# Redesigning an antibody Fv against an addiction module antitoxin

The target is an addiction module antitoxin from Pseudomonadota: MTRVSKEFIHEGRYCAEVQVELIEDDTAWSPYLSPAEVRKLECAREALRRGDLTEAAKYGRVFELMPVAAE

The starting Fv, numbered sequentially along each chain: VH: QVQLVQSGAEVKKPGSSVKVSCKASGYMFIASATSWVRQAPGQGLEYLGIISLIEDKTNYNEKFKGRVTITADKSTSTAYMELSSLRSEDTAVYYCARVDLVYYPSIGWFDVWGQGTMVTVSS VL: DVVMTQSPLSLPVTLGQPASISCRSSQSLVDSKGNTYLYWFQQRPGQSPRRLIYEASNRASGVPDRFSGSGSGTDFTLKISRVEAEDVGVYYCMQGLQFPYTFGQGTKLEIK

A model of the two together, with the target as the first chain:
């Protein structure tokens, strides 16, 4: 059984929302990831680290994080 | 490569709290869980609890219920363990250890350990 | 709680001779898919624990082939075929099936 989850990769001023499939198994103590899903997360993080937002966007929505002004 | 680096040693008085950090590097922190284990001087290993970053969920050994809090900051890949109402019996080395959640979870148990943080509780 | 019982607790061994450490659990450590949640760790003096064996019988990466694990259900064994000086330390079994996860008492291996 699998469940879709959205995971957030945060690198510096950027964050990527990456969709992954979690494997749920009633005999496993926790949901887990296939190596392919982990590679998706890793690729998004590497793209963000080098500032390649076009490449990062292939994995999901990319956000620029901005400070909230003093209220 | 894959490593867990813990914060430095602490000397605390009874009744106070301690918070130990555990910074992960070299792997996808969010595809893992982080456990905390302690070892009193000359004694064996004792399990405290776990935080699963896939489920954002914690479990604590009932022995420490109400005194231990485990948290994490995904943006800095850092897990924390806070132990409150310290007693002299809490003097120990505190370890963080990784549970890798890639493939099947039975494979990834405690494959990487932090260097340990000595917490000394004395009056 | 699942109780993990190790024997012996103290293990003096002559260099080059075999060593064997037993671990018994109060319940089966096998899940419904046949995965075994039994692990062995080595702690050298002054160091953090290091994983030796996962799922009862699989050596972790970088662990010498003189270490082997065996057993099933509730009875498990760690063997060192030829003890070397660097093997001095305390050895722990652990179960990862039922929360809270628990360790054996430890077996202190010494060269006599």
């Amino acid at each position: 059984m699998t469940r879709v989850s959205k995971e957030f990769i945060h690198e510096g001023r950027y964050c990527a929302e990456v969709q992954v499939e979690l494997i749920e198994d009633d005999t496993a103590w926790s949901p887990y990831l296939s190596p392919a899903e982990v590679r998706k997360l890793e690729c998004a993080r590497e793209a963000l680290r080098r500032g390649d937002l076009t490449e990062a966007a292939k994995y999901g929505r990319v956000f620029e994080l901005m400070p909230v002004a003093a209220e | 490569q894959v490593q867990l680096v813990q914060s430095g040693a602490e000397v605390k008085k009874p009744g106070s709290s301690v918070k130990v950090s555990c910074k992960a590097s070299g792997y996808m922190f969010i595809a893992s869980a982080t456990s905390w284990v302690r070892q009193a001087p000359g004694q064996g290993l004792e399990y405290l609890g776990i935080i699963s970053l896939i489920e954002d969920k914690t479990n604590y050994n009932e022995k420490f219920k109400g005194r231990v809090t485990i948290t994490a900051d995904k943006s800095t890949s850092t897990a924390y363990m806070e132990l409150s109402s310290l007693r002299s019996e809490d003097t120990a080395v505190y370890y963080c250890a990784r549970v890798d959640l890639v493939y099947y979870p039975s494979i990834g148990w405690f494959d990487v350990w932090g260097q340990g943080t000595m917490v000394t509780v004395s009056s | 709680d699942v109780v993990m019982t190790q024997s012996p607790l103290s293990l003096p061994v002559t260099l080059g001779q075999p060593a064997s450490i037993s671990c018994r659990s109060s319940q089966s450590l096998v899940d419904s898919k046949g995965n075994t949640y039994l692990y062995w760790f080595q702690q050298r003096p002054g160091q953090s624990p290091r994983r030796l064996i996962y799922e009862a019988s699989n050596r972790a990466s970088g662990v010498p082939d003189r270490f082997s694990g065996s057993g099933s259900g509730t009875d498990f064994t760690l063997k060192i075929s030829r003890v070397e000086a660097e093997d001095v330390g305390v050895y722990y079994c652990m179960q990862g099936l039922q929360f809270p996860y628990t360790f054996g008492q430890g077996t202190k291996l010494e060269i006599k």

All structures and binding effects here are model predictions, not experimental findings.

## Trial 1: heavy L101F and Y103R

Problem: In CDR-H3, heavy L101 rests against target W29 and heavy Y103 against target P35, and both form backbone hydrogen bonds with target L33. Imagine a version differing from the start only by heavy L101F and Y103R. How would its predicted affinity compare?

Solution: Its predicted affinity is lower. Heavy F101 meets target Y32 instead, heavy R103 only grazes target P35, and both backbone bonds disappear, which may explain the loss. The starting design remains the running best.

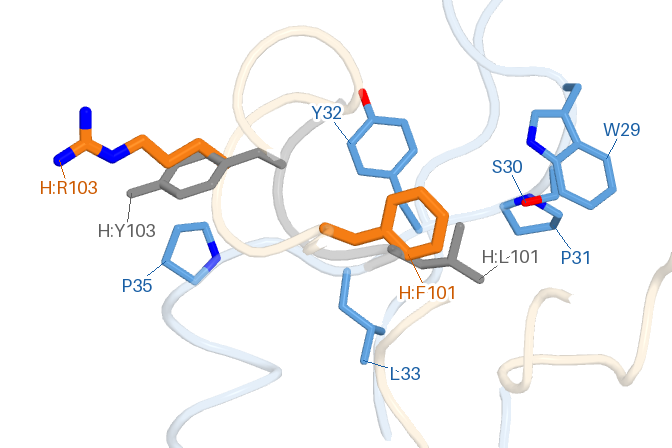
Heavy L101F and Y103R near target W29, Y32, L33 and P35, with old side chains gray, new ones orange and target residues blue. Here and below, any dashes link polar atoms that lie close in one sampled model; a bond that most other predictions lack is treated as absent in the text.

## Trial 2: heavy L101D and light Y101R

Problem: Heavy L101 contacts target W29 and L33, while light Y101, in CDR-L3, brushes the same tryptophan. Is the variant with heavy L101D and light Y101R predicted to be a stronger binder?

Solution: No, it is predicted to be far weaker. No reliable bound structure emerges. Placing charges beside a large aromatic ring is plausibly costly, though either replacement could be responsible.

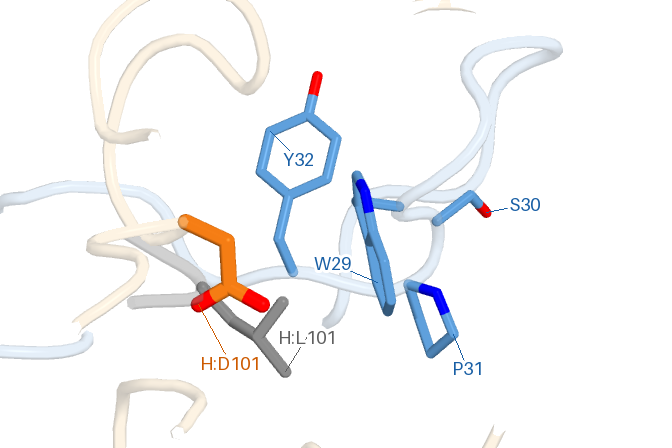
Heavy L101D with target W29, S30, P31 and Y32.

## Trial 3: heavy V102Y and light Y101L

Problem: Heavy V102, in CDR-H3, nestles against target P35 and V38, and light Y101 skims target W29. Is heavy V102Y with light Y101L a gain, a loss or neutral for predicted binding?

Solution: A large predicted loss. The binder cannot be placed with confidence. Tyrosine may be too bulky for the valine's site, but the light replacement could also contribute.

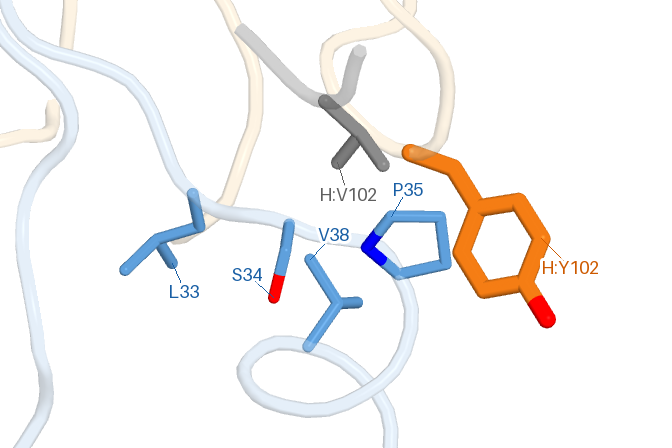
Heavy V102Y with target L33, S34, P35 and V38.

## Trial 4: heavy I30M

Problem: Heavy I30, in CDR-H1, touches target E7 and L41. Would heavy I30M leave the modelled binding any different from the running best's?

Solution: No, modelled binding is essentially the same, and the replacement is not kept. Methionine retains both contacts and also reaches target I9. Its greater flexibility may offset the extra packing.

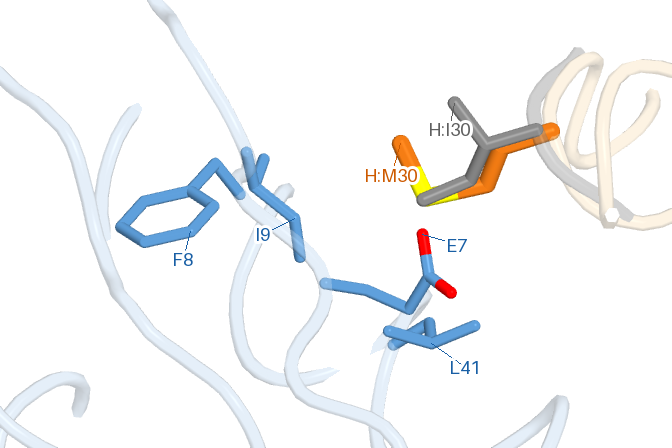
Heavy I30M beside target E7, F8, I9 and L41.

## Trial 5: heavy Y104V and light Y101M

Problem: Heavy Y104, in CDR-H3, hydrogen-bonds to target T27 and lies against A28 and Y32. Light Y101 just reaches target W29. True or false: heavy Y104V with light Y101M weakens predicted binding?

Solution: True, predicted binding weakens. Light M101 settles against target W29 and heavy K57 bonds to the target S30 backbone, but heavy V104 merely brushes target Y32, and heavy I30 and S75 lose contacts. Losing the heavy tyrosine's ring and hydroxyl may outweigh the gains.

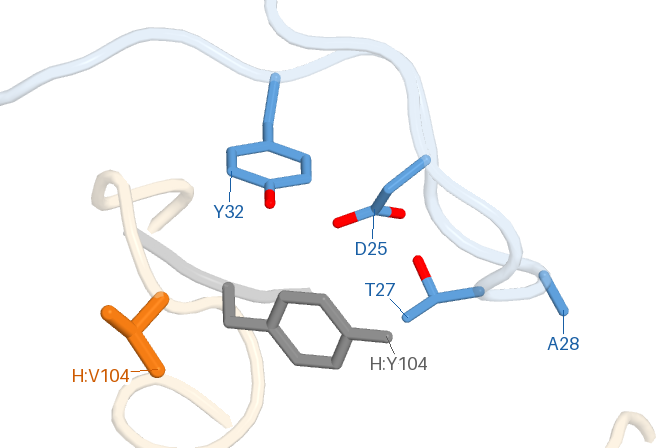
Heavy Y104V near target T27, A28 and Y32.

## Trial 6: heavy V99W and P105L

Problem: In CDR-H3, heavy V99 and P105 both touch target W29, and the proline also meets target A28 and Y32. Imagine the running best with only heavy V99W and P105L added. How would its computed affinity compare?

Solution: Computed affinity is lower. Heavy W99 still meets target W29, but heavy L105 does not. Heavy E55 gains target L22, while heavy I30 and S75 lose contacts. Extra bulk, or the loss of proline's rigidity, may change how the loop sits.

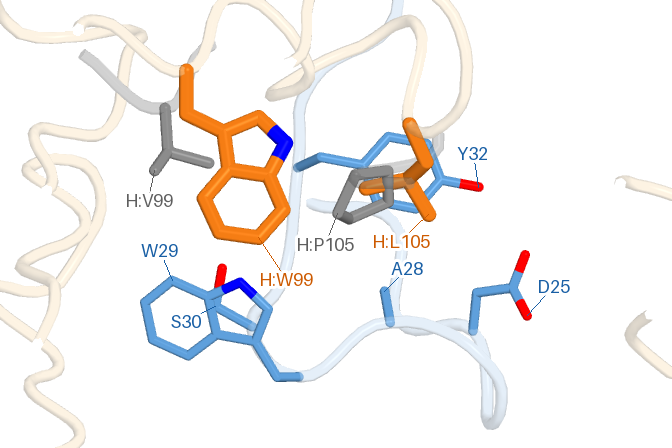
Heavy V99W and P105L around target A28, W29 and Y32.

## Trial 7: heavy D100Y

Problem: Heavy D100, in CDR-H3, has no persistent contact with the target. Is the heavy D100Y variant expected to be a stronger binder?

Solution: Yes, it is predicted to be stronger, and it becomes the running best. The tyrosine only grazes target V38 and E42, so contacts explain little. Removing a negative charge near target E42 may relieve repulsion.

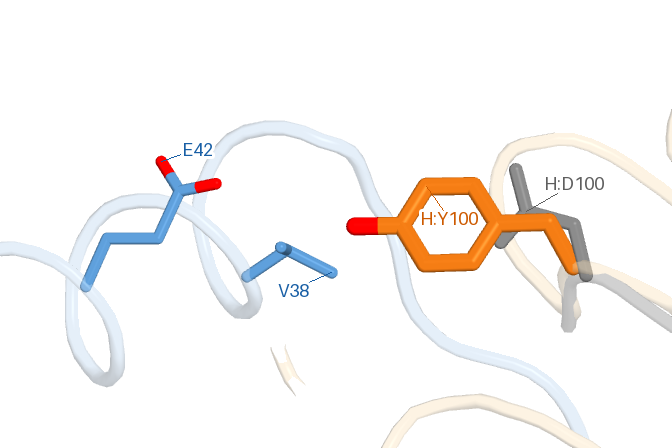
Heavy D100Y with target V38 and E42.

## Trial 8: heavy M28L and I30T

Problem: In CDR-H1, heavy M28 lies along target helix residues L41, E42 and R45, and heavy I30 touches target E7 and L41. How would you label heavy M28L with I30T for predicted binding: gain, loss or neutral?

Solution: A large predicted loss, with no dependable bound structure. Polar threonine may suit the patch around target L41 poorly, or leucine may fit less readily than flexible methionine. This trial cannot separate the two.

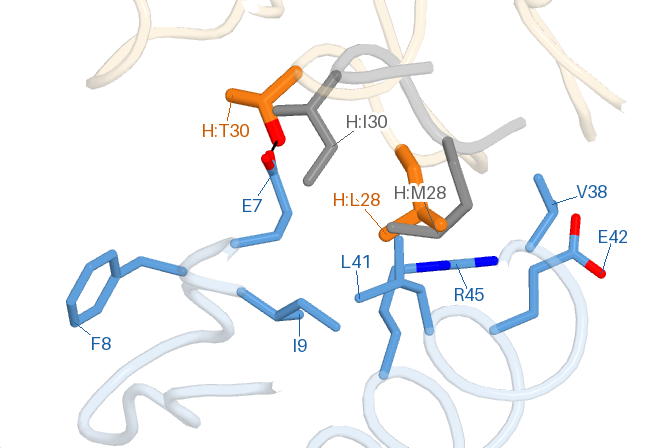
Heavy M28L and I30T with target E7, I9, L41, E42 and R45.

## Trial 9: heavy A33G and Y100D

Problem: Heavy A33, in CDR-H1, makes no lasting target contact, and heavy Y100 skims target V38 and E42. Would heavy A33G with Y100D bind any differently in the prediction?

Solution: Yes, it is predicted to bind more weakly. Neither new residue holds a contact. Among other shifts, heavy E55 gains a salt bridge to target R3 and heavy L101 loses target W29. Undoing the previous gain probably hurts, and glycine may also loosen its loop.

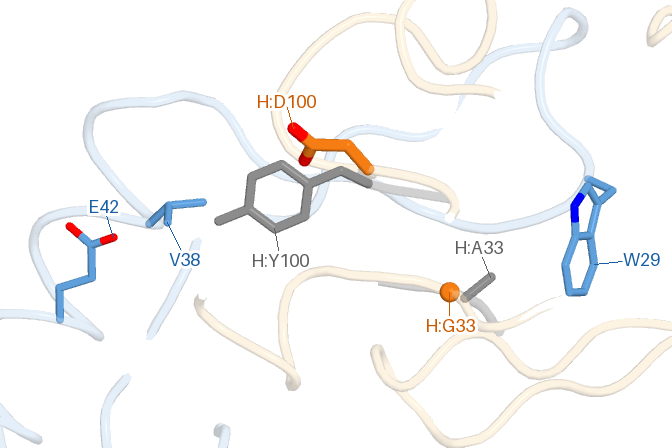
Heavy A33G and Y100D with target W29, V38 and E42.

## Trial 10: heavy A33V and E55V

Problem: Heavy A33 has no regular partner on the target, while heavy E55, in CDR-H2, leans on target P31. True or false: heavy A33V with E55V makes a weaker predicted binder?

Solution: True, predicted binding is far weaker. Heavy V33 and light Y101 now press on target W29, and heavy V55 keeps target P31. However, the binder shifts, and heavy I30 and S75 lose their contacts. Crowding near target W29 may push it out of position.

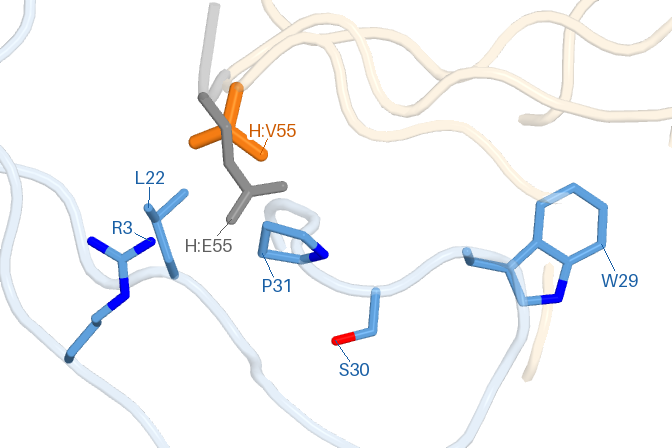
Heavy E55V near target R3, L22, W29 and P31.

## Trial 11: heavy I50F and L101F

Problem: Heavy I50, in CDR-H2, touches target W29. In the running best, heavy L101 meets target W29 and Y32 and bonds to the L33 backbone. With only heavy I50F and L101F changed, how would predicted affinity compare?

Solution: Predicted affinity is comparable, and neither replacement is kept. Both rings contact target W29, with heavy F50 adding target A28 and heavy F101 retaining target Y32. Heavy 101 and 103 lose their backbone bonds to target L33, a cost that new packing may balance.

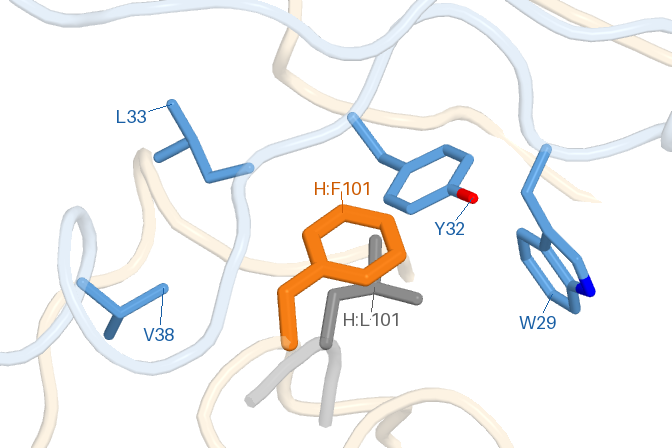
Heavy L101F with target W29, Y32, L33 and V38, the old binder overlaid on the new pose.

## Trial 12: heavy L101I

Problem: Heavy L101 sits against target W29 and Y32 while bonding to the L33 backbone. Is the heavy L101I variant a stronger predicted binder?

Solution: No, it is predicted to be weaker. Isoleucine holds no stable contact, and heavy I30 loses target E7 and L41, although some contacts form elsewhere. The two side chains are isomers, so shape is the likely cause: branching next to the backbone seems to fit poorly here.

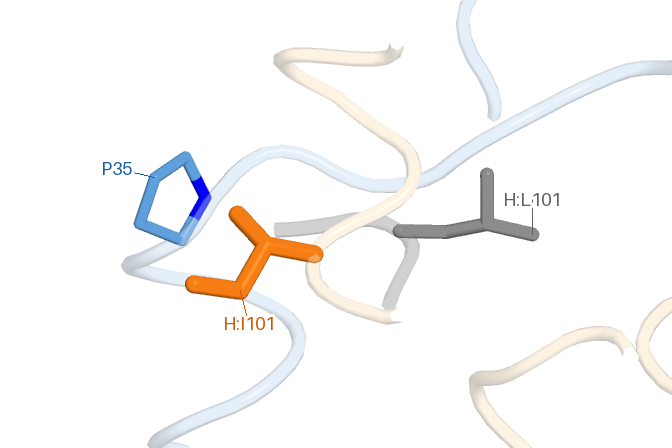
Heavy L101I with target P35, the old binder overlaid on the new pose.

## Trial 13: heavy M28V and light F99P

Problem: Heavy M28 rests on target L41, E42 and R45, while light F99, in CDR-L3, has no consistent target contact. Is heavy M28V with light F99P a predicted gain, loss or neutral change?

Solution: A predicted gain, and both join the running best. Heavy V28 keeps target L41 and E42, and its backbone hydrogen-bonds to the latter. Heavy I30 trades target L41 for I9, light D31 reaches target T27, and heavy Y27 loses its bond to target R45. Compact valine may let CDR-H1 settle closer. Light P99 holds no contact but could act indirectly.

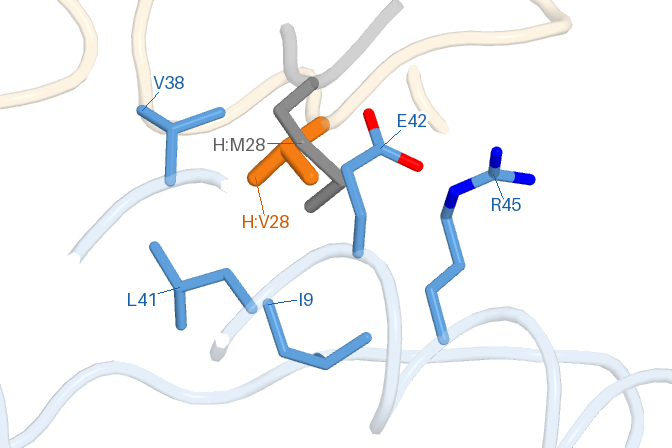
Heavy M28V beside target I9, L41, E42 and R45.

## Trial 14: heavy Y27F

Problem: Heavy Y27, in CDR-H1, now only brushes target E42 and R45. Would heavy Y27F change the computed binding?

Solution: No, computed binding is essentially unchanged, so tyrosine stays. Phenylalanine grazes the same residues, suggesting that the hydroxyl contributes little.

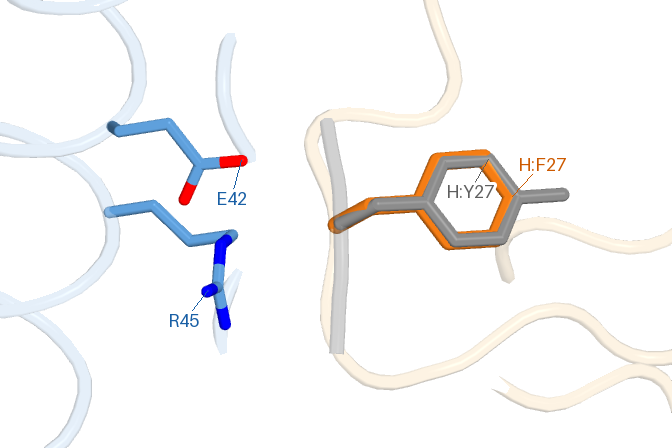
Heavy Y27F with target E42 and R45.

## Trial 15: heavy E55D and Y103D

Problem: Heavy E55 leans on target P31, while heavy Y103 touches target P35 and bonds to the L33 backbone. True or false: heavy E55D with Y103D weakens predicted binding?

Solution: False, predicted binding strengthens, and both replacements are carried forward. Heavy D103 preserves the tyrosine's contacts, and heavy D55 scarcely reaches target P31. Heavy V28 gains target R45, while light K33 loses its packing against target D25. These changes do not clearly explain the gain, but heavy 103 appears not to need a ring.

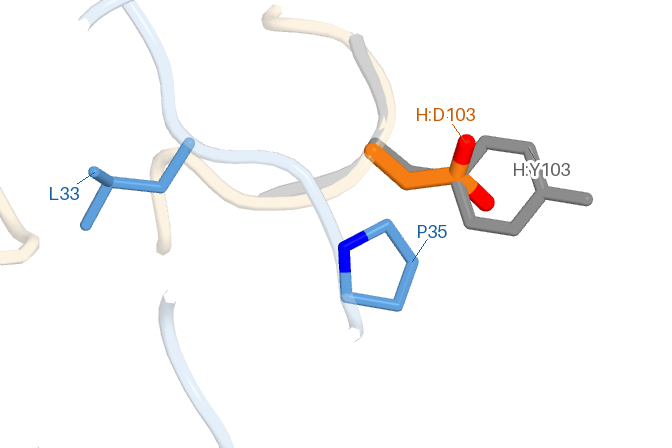
Heavy Y103D beside target L33 and P35.

## Trial 16: heavy V102T and D103N

Problem: Heavy V102 fits against target P35 and V38, and heavy D103 contacts target L33 and P35. Imagine a version differing from the running best only by heavy V102T and D103N. How would its predicted affinity compare?

Solution: Predicted affinity is lower, so neither is kept. Heavy N103 retains its contacts and adds target S34, and heavy Y100 engages target V38 and E42. But heavy T102 leaves target P35 and V38, only skimming Y32 and L33, and heavy I30 loses target I9. A hydroxyl probably suits that nonpolar patch poorly, though removing the neighboring charge may also matter.

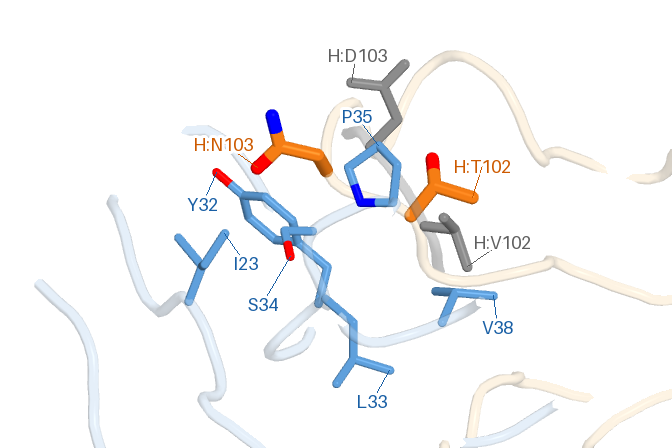
Heavy V102T and D103N near target Y32, L33, S34, P35 and V38.

## The overall best design

The best design carries heavy M28V, E55D, D100Y and Y103D with light F99P, and is predicted to bind far better than the start, with a confidently modelled interface.

Its sequence: VH: QVQLVQSGAEVKKPGSSVKVSCKASGYVFIASATSWVRQAPGQGLEYLGIISLIDDKTNYNEKFKGRVTITADKSTSTAYMELSSLRSEDTAVYYCARVYLVDYPSIGWFDVWGQGTMVTVSS VL: DVVMTQSPLSLPVTLGQPASISCRSSQSLVDSKGNTYLYWFQQRPGQSPRRLIYEASNRASGVPDRFSGSGSGTDFTLKISRVEAEDVGVYYCMQGLQPPYTFGQGTKLEIK

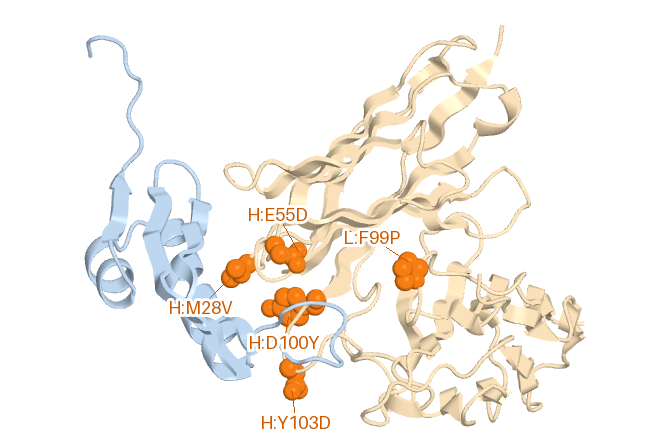
The whole final complex, with the target pale blue, the binder pale orange and side chains that differ from the start as orange spheres.

## What this target wants from a binder

The predictions favor a CDR-H3 fitted closely to the target loop from T27 to L33. Heavy V99, L101, P105 and W109, with light Y37, surround target W29 with nonpolar surface, and heavy Y104 covers target A28 and Y32. Heavy 101 and 103 bond to the target L33 backbone. Leucine is favored over isoleucine at heavy 101, while heavy 103 accepts aspartate. Small, nonpolar valine suits heavy 102, and tyrosine is favored over aspartate at heavy 100, near target E42.

Along the target helix and strand, the best model uses valine at heavy 28 and isoleucine at heavy 30, where methionine is also tolerated. Heavy I54 covers target L22 and P31, while light D31, S32 and K33 offer polar side chains to target T27 and, through the lysine's salt bridge, D25.

The predictions disfavor variants with charges beside target W29, extra bulk at heavy 33, 99 or 102, threonine at heavy 30 or 102, or loss of heavy Y104 or P105. These warnings come from paired replacements, so each is tentative. Overall, the predictions favor keeping CDR-H1 and CDR-H3 seated together over adding contacts at one site at the expense of the other.